# Side-chain replacements in a nanobody against a Rhizobium Tudor domain

An aspartate in a loop marks the site studied here, alongside strands rich in glycine and alanine. The target is a hypervirulence associated protein TUDOR domain-containing protein from Rhizobium, possibly one domain of it. Every structure and binding outcome below is computed, not measured.

Target sequence: MSKQLKKGDAVSWDASQEKTAGRVIRKQSSPTKIKGHKVKASASEPQYIVESDKSGKRAAHRPGELSKL

Starting nanobody: QVQLQESGGGLVQAGSSLRLACAATGSLSYIILAGWYRQAPGKQRGMVAIIFSRGTTNYADSVKGRFTISRDNAKNTVYLQMNSLKPEDTATYYCHALYPDNPARRRSLEEYWGQGTQVTVSS

The two are predicted to dock like this:
Amino acid sequence: MSKQLKKGDAVSWDASQEKTAGRVIRKQSSPTKIKGHKVKASASEPQYIVESDKSGKRAAHRPGELSKL
Amino acid sequence: QVQLQESGGGLVQAGSSLRLACAATGSLSYIILAGWYRQAPGKQRGMVAIIFSRGTTNYADSVKGRFTISRDNAKNTVYLQMNSLKPEDTATYYCHALYPDNPARRRSLEEYWGQGTQVTVSS
Repeated sequence: MSKQLKKGDAVSWDASQEKTAGRVIRKQSSPTKIKGHKVKASASEPQYIVESDKSGKRAAHRPGELSKL
Repeated sequence: QVQLQESGGGLVQAGSSLRLACAATGSLSYIILAGWYRQAPGKQRGMVAIIFSRGTTNYADSVKGRFTISRDNAKNTVYLQMNSLKPEDTATYYCHALYPDNPARRRSLEEYWGQGTQVTVSS
């Protein structure tokens, strides 16, 4: 049973060729863009906007792609 | 490898302050994040405070405004200042740090935990 993530939670995810870590910025429940990339979030399929600790860049990830630290 | 050593726990009265320290030793690389977690008997371990390498912090709701996490990079030490302590803060407090396993070639993150320090707050 997984818990929902909150703003500020520490999470890790797989990026390209390395695991990375950062924090949750917000839960996104509607379509949006991040740095020109479409994010197809909806109320039934929300995504989390996260900020990489190393780079400071933001990305969207589905809940199943994130591990709570 | 990295070793984490907590200090600063003890038995105090409600309303008191304590300062926990977590010193990191060993073959240190850059730290990704560090934090404090706590566990009371019969309960799951829970996050208390986290400090990220870029300096942003996150706190459990139950400690916001009373606890402050900070870092001294020169001493490889993370601190938790605990003010206005309450009996419900009674727990074993664990230091947690996340380091890359091998920053040149590995795609993993290494979690390290301290042995724990007991904080007991009497009413």

Numbering runs sequentially along each chain and follows no antibody scheme. Residues belong to the binder unless labelled as the target's. Each mutant is built on, and compared with, the best design so far.

## R106→Y + E111→Q

Both positions lie in CDR3, and their initial contacts are unknown because the starting design has no reliable pose. The predicted effect is a tighter hold, and both replacements are carried forward. Y106 packs against target E18 and K54, its backbone hydrogen-bonding to target E18 and the main chain of target K19. Q111 grazes target L69. Removing a positive charge near these lysines may help.

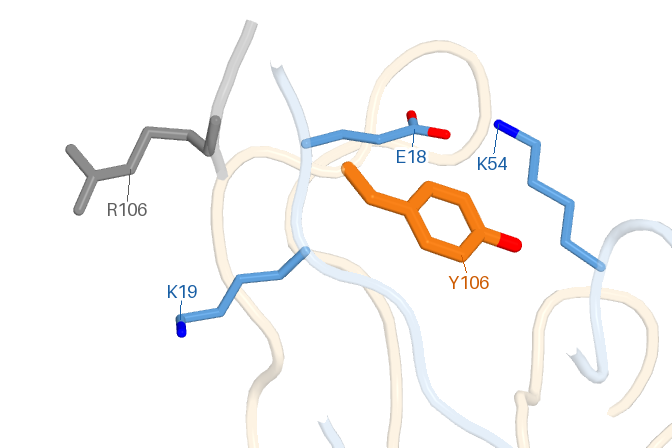
R106→Y near target E18, K19 and K54, with the old binder overlaid on the new pose (old side chain gray, new orange, target blue). Throughout, dashed lines are the polar contacts of just the one model drawn; the text counts only contacts that most of the models share.

## I32→L + L109→W

I32 in CDR1 rests on target D53, and L109 in CDR3 on target K19. The pair is predicted to be roughly neutral for binding and is not kept. W109 spreads over target S12, K19 and A21, but Y106 loses its main-chain bond to target K19 and L32 only brushes target D53. Gains and losses may cancel.

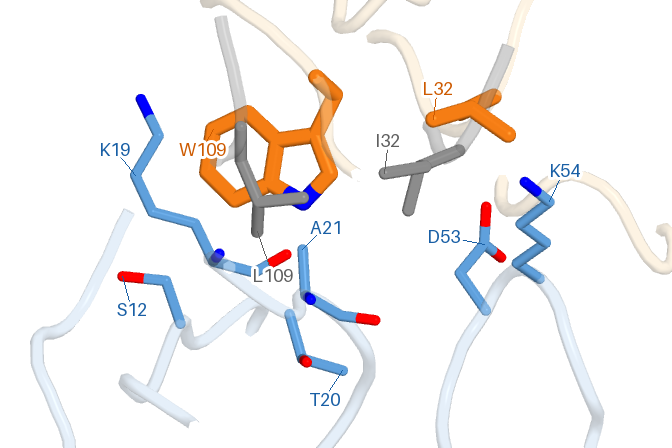
I32→L and L109→W near target S12, K19, A21 and D53, with the old binder overlaid on the new pose.

## T56→Q + L98→D + Y106→H + Q111→I

T56 in CDR2 lies against target R23. In CDR3, L98 grazes target A21 and L69, Y106 engages target E18, K19 and K54, and Q111 skims target L69. Predicted binding drops sharply, and no dependable pose remains. An aspartate beside nonpolar residues could be costly, though no replacement can be singled out.

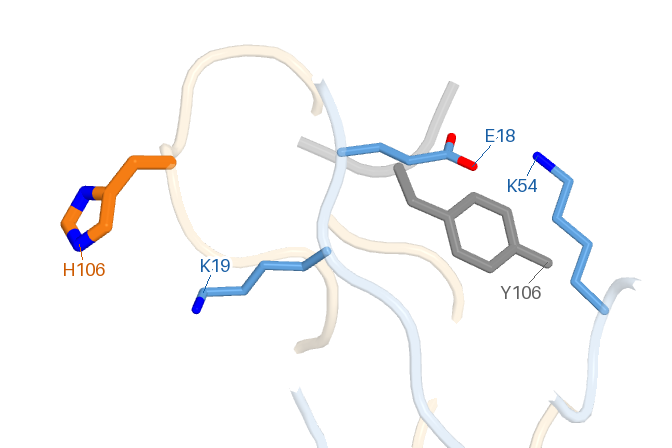
Y106→H near target E18, K19 and K54, with the mutant overlaid on the earlier pose.

## I50→L + Y106→S

I50 in CDR2 just reaches target A10, while the Y106 ring lies against target E18 and K54. With this mutant, binding is expected to decrease. L50 packs on target A10, and S106 keeps the main-chain bond to target K19 but loses the other contacts of the tyrosine. Serine is probably too small to cover those long side chains.

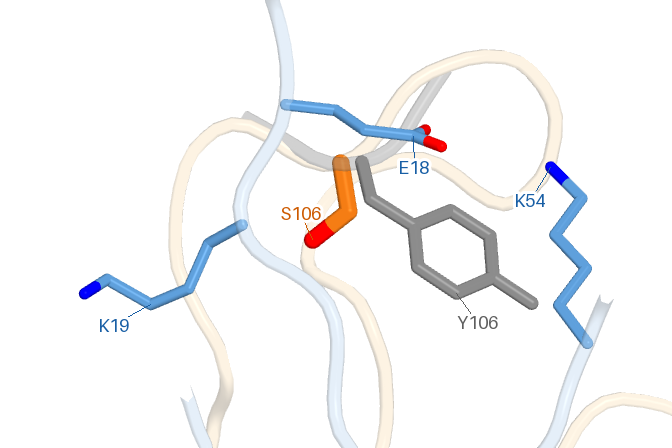
Y106→S near target E18, K19 and K54.

## N58→T + A104→V

N58 in CDR2 packs on target G8 and hydrogen-bonds to its backbone, and A104 in CDR3 grazes target K54. The modelled hold tightens, making this the best design so far. T58 preserves the contacts of the asparagine, and the V104 backbone bonds to target K54, although R105 loses a bond to target Q17. The two β-branched residues may steady their loops.

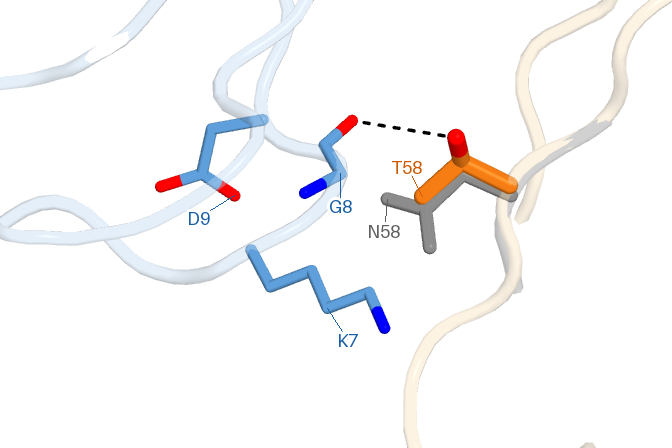
N58→T near target K7, G8 and D9.

## I31→V + L109→F

I31 in CDR1 has no persistent target contact, and L109 lies on target K19 and T20. Together the replacements are predicted to be detrimental. F109 adds target S12 and A21, V31 stays off the target, and I32 loses its packing on target D53. The wider contact does not explain the decline, which might stem from a shift in CDR1.

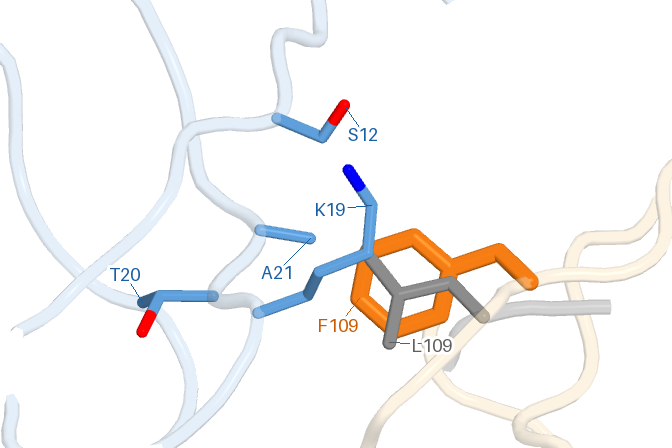
L109→F near target S12, K19, T20 and A21.

## F52→L + Q111→L

F52 in CDR2 covers target A10, G22 and R23, whereas Q111 scarcely meets target L69. Computed binding falls steeply, leaving no credible pose. Glycine and alanine leave a shallow surface that suits a flat ring, so losing the phenylalanine is the likelier cause.

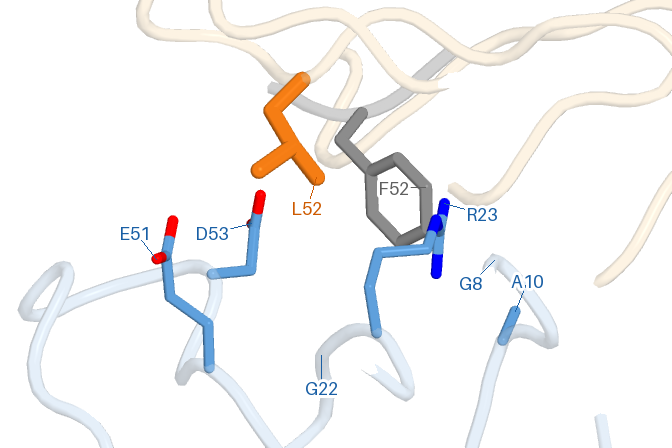
F52→L near target A10, G22, R23 and D53.

## I32→R + R54→G

I32 packs on target D53, and R54 in CDR2 hydrogen-bonds to the backbone of target D53, K54 and S55. Binding is expected to decrease greatly, and the binder can no longer be placed reliably. Glycine offers no side chain for those bonds, and arginine may be too bulky at position 32.

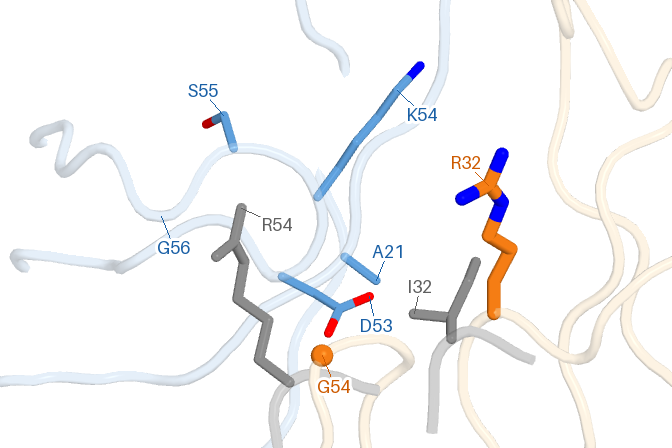
I32→R and R54→G near target A21, D53, K54 and S55.

## F52→W + T56→E

These CDR2 residues both touch target R23, and F52 also covers target A10 and G22. The predicted hold is looser. W52 keeps that footprint and adds target D53. E56 forms a salt bridge with target R23 but also approaches target E51, where repulsion may outweigh the gain.

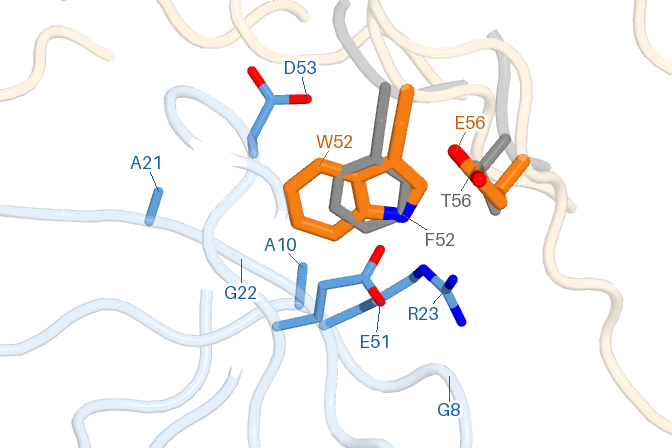
F52→W and T56→E near target A10, G22, R23, E51 and D53.

## L98→N + V104→Y + Y106→H + L109→N

Within CDR3, L98 skims target A21 and L69, V104 bonds to target K54, Y106 engages target E18, K19 and K54, and L109 rests on target K19 and T20. The set is predicted to be highly detrimental and yields no trustworthy pose. Trading leucines for polar amides plausibly weakens packing, but the four effects cannot be separated.

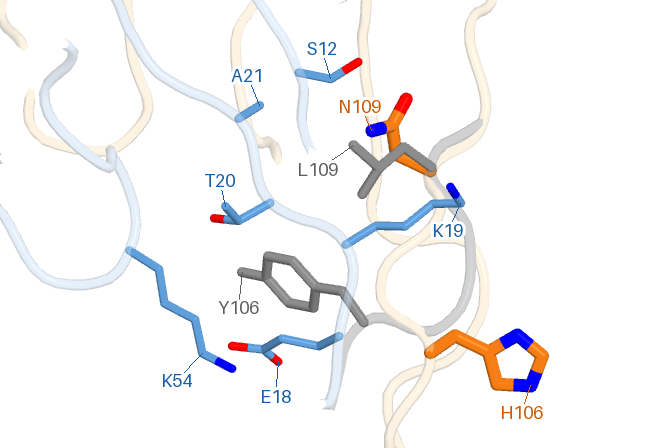
Y106→H and L109→N near target E18, K19, T20 and K54, with the mutant overlaid on the earlier pose.

## Y106→R + Q111→E

These replacements restore the starting residues. Beforehand, Y106 bonds to target E18 and K19 and packs on target K54, while Q111 grazes target L69. Modelled binding drops. E111 packs on target L69, but R106 loses the bond to target E18 and brings its charge close to target K54, whose bond with V104 also disappears. Repulsion is a reasonable explanation.

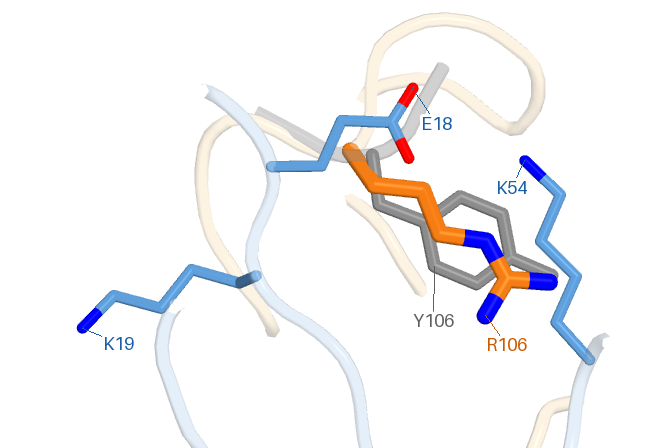
Y106→R near target E18, K19 and K54.

## L98→I + Y106→F

L98 lightly touches target A21 and L69, and Y106 sits against target K54 with backbone bonds to target E18 and K19. Binding is expected to decrease. F106 retains these contacts and I98 packs on target L69, yet R54 loses its bonds to the backbone of target D53 and K54. The cost may lie in that distant shift, which the local contacts do not explain.

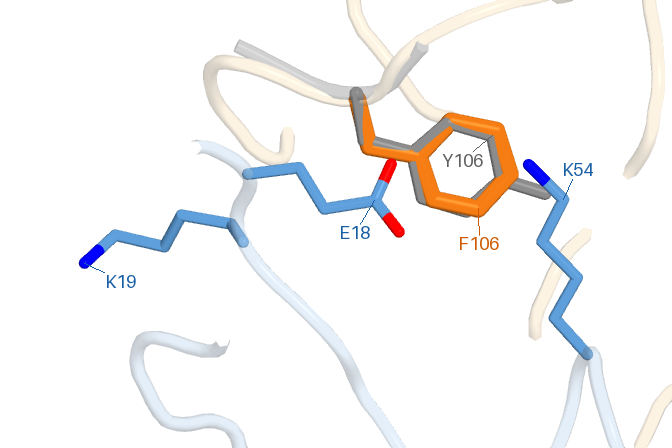
Y106→F near target E18, K19 and K54.

## S53→K + R54→S + L98→A + L109→F

In CDR2, S53 hydrogen-bonds to target D53, and R54 to the backbone of target D53, K54 and S55. L98 grazes target A21 and L69, and L109 lies on target K19 and T20. The predicted hold becomes far tighter, and all four replacements are carried forward.

S54 now bonds to target D53 through both backbone and side chain, while K53 hardly touches it. A98 makes no steady contact, and F109 spans target S12, K19, T20, A21 and L69. L33 and Q111 also pack on target L69, although I32, T56 and V104 lose contacts. F109 appeared earlier in a mutant predicted to bind less well, so its value may depend on context, perhaps on room left by A98.

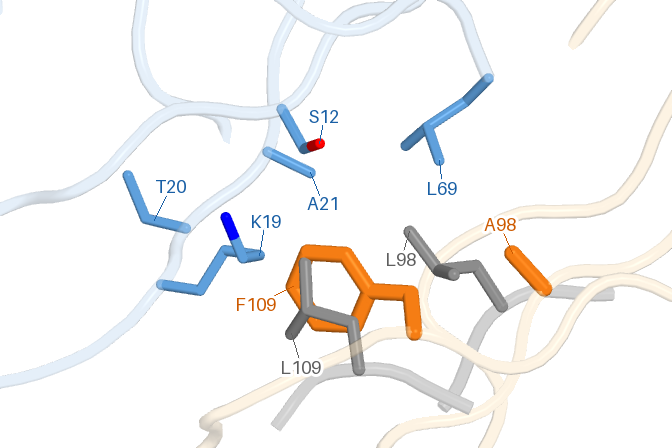
L98→A and L109→F near target S12, K19, T20, A21 and L69.

## S54→N + T56→R

S54 hydrogen-bonds to target D53, and T56 now only brushes target R23 and D53. The pair is predicted to be strongly detrimental. N54 still bonds to target D53, and R56 reaches the backbone of target S52 and D53, but F52 leaves target A10. The longer side chains may displace CDR2 from the strand surface.

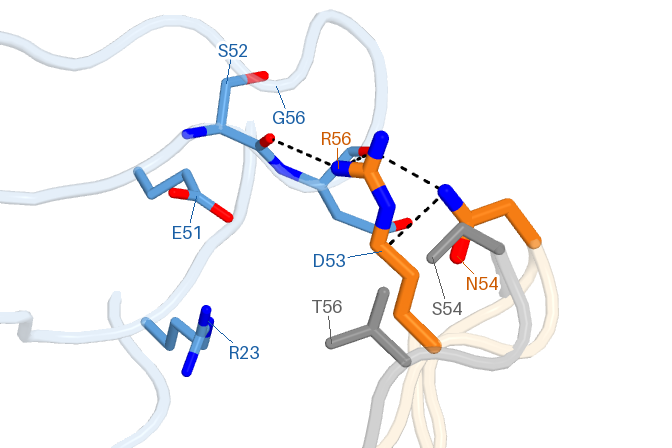
S54→N and T56→R near target R23, S52 and D53.

## I32→V + F52→Y

I32 skims target A21, and F52 covers target A10, G22, R23 and D53. Computed binding stays about level, and the best design so far is unchanged. V32 behaves like the isoleucine. Y52 packs on target G22 and D53 and bonds to the backbone of target G22, perhaps offsetting its lost packing on target A10 and R23, and that of T58 on target G8.

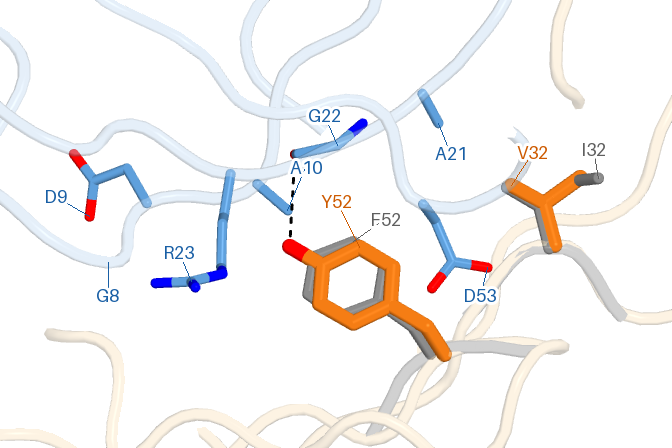
I32→V and F52→Y near target A10, A21, G22, R23 and D53.

## F52→S + R105→K

F52 spans target A10, G22, R23 and D53, and R105 in CDR3 rests on target Q17 and E18. Binding is expected to decrease greatly. K105 keeps its packing and bonds to the backbone of target Q17, whereas S52 touches only target D53. S54 and Y106 also lose contacts. Uncovering the strand surface is the probable cause.

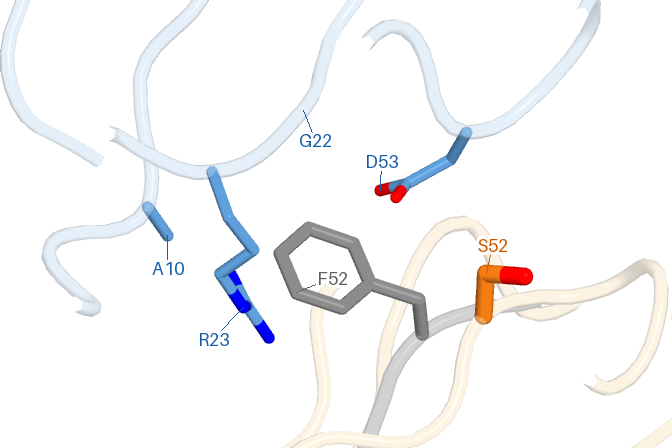
F52→S near target A10, G22, R23 and D53.

## S54→R + F109→G

S54 bonds to target D53, and F109 covers target S12, K19, T20, A21 and L69. The modelled hold is far looser, with no reliable pose. Arginine at position 54 was compatible with earlier poses, which points toward the missing ring, though the arginine may fit poorly in this background.

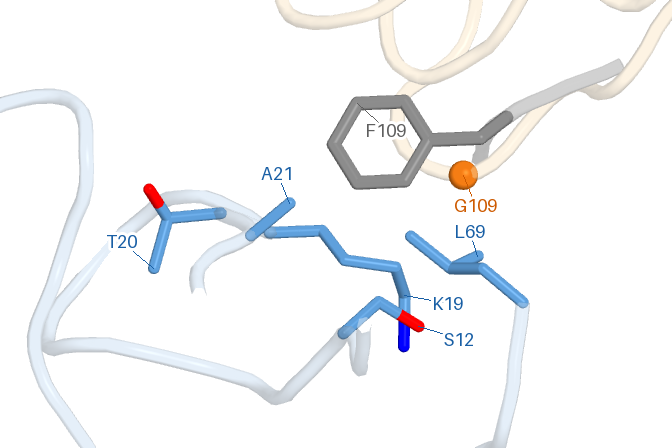
F109→G near target S12, K19, T20, A21 and L69.

## F52→V + S108→Y

F52 lies across target A10, G22, R23 and D53, while S108 in CDR3 grazes target K19. These replacements are predicted to harm binding severely. Y108 still only grazes target K19, V52 retains only target D53, and S54 loses its bonds to that aspartate. New contacts elsewhere with target R23, K68 and L69 apparently cannot make up for the ring.

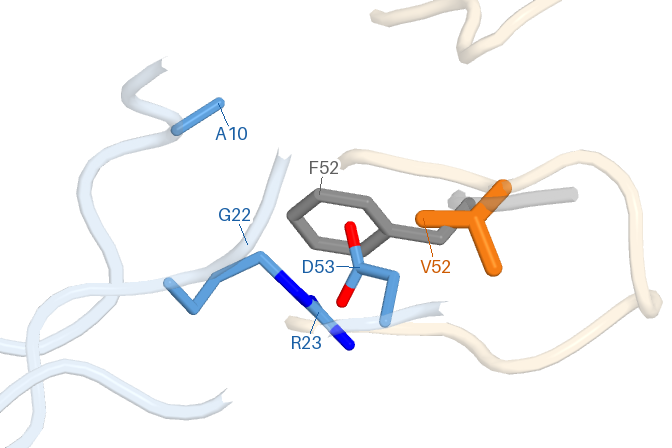
F52→V near target A10, G22, R23 and D53.

## The final design and what the target favors

The best design overall is the S53→K + R54→S + L98→A + L109→F mutant, which also carries R106→Y, E111→Q, N58→T and A104→V. It has a confidently modelled interface and is predicted to bind far better than the start.

Final nanobody: QVQLQESGGGLVQAGSSLRLACAATGSLSYIILAGWYRQAPGKQRGMVAIIFKSGTTTYADSVKGRFTISRDNAKNTVYLQMNSLKPEDTATYYCHAAYPDNPVRYRSFEQYWGQGTQVTVSS

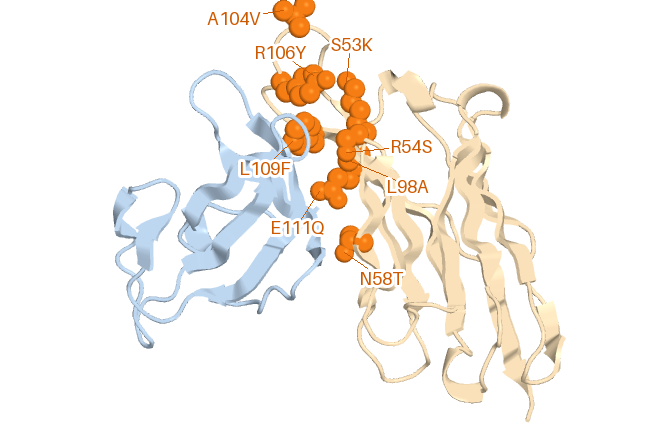
The final complex, with the target pale blue, the binder pale orange and side chains that differ from the start as orange spheres.

Because every mutant combines replacements, preferences at single positions are inferences. The predictions favor flat rings over the target's small strand residues: phenylalanine or tyrosine at 52 over target G22, and phenylalanine at 109, together with alanine at 98, over target S12 and K19 to A21. They favor tyrosine at 106 against target E18 and K19, and a small hydrogen-bonding serine at 54 for target D53. Around this core, T58 meets target G8, I50 meets target A10, and R105 lies on target Q17 and E18. L33 and Q111 pack on target L69, whose backbone bonds to framework Y37.

The predictions argue against nonaromatic residues at 52, glycine or asparagine at 109, longer polar or charged side chains at 56, and positive charge at 106 beside target K54. An added salt bridge or hydrogen bond is not expected to help if it brings like charges together or disturbs the ring packing.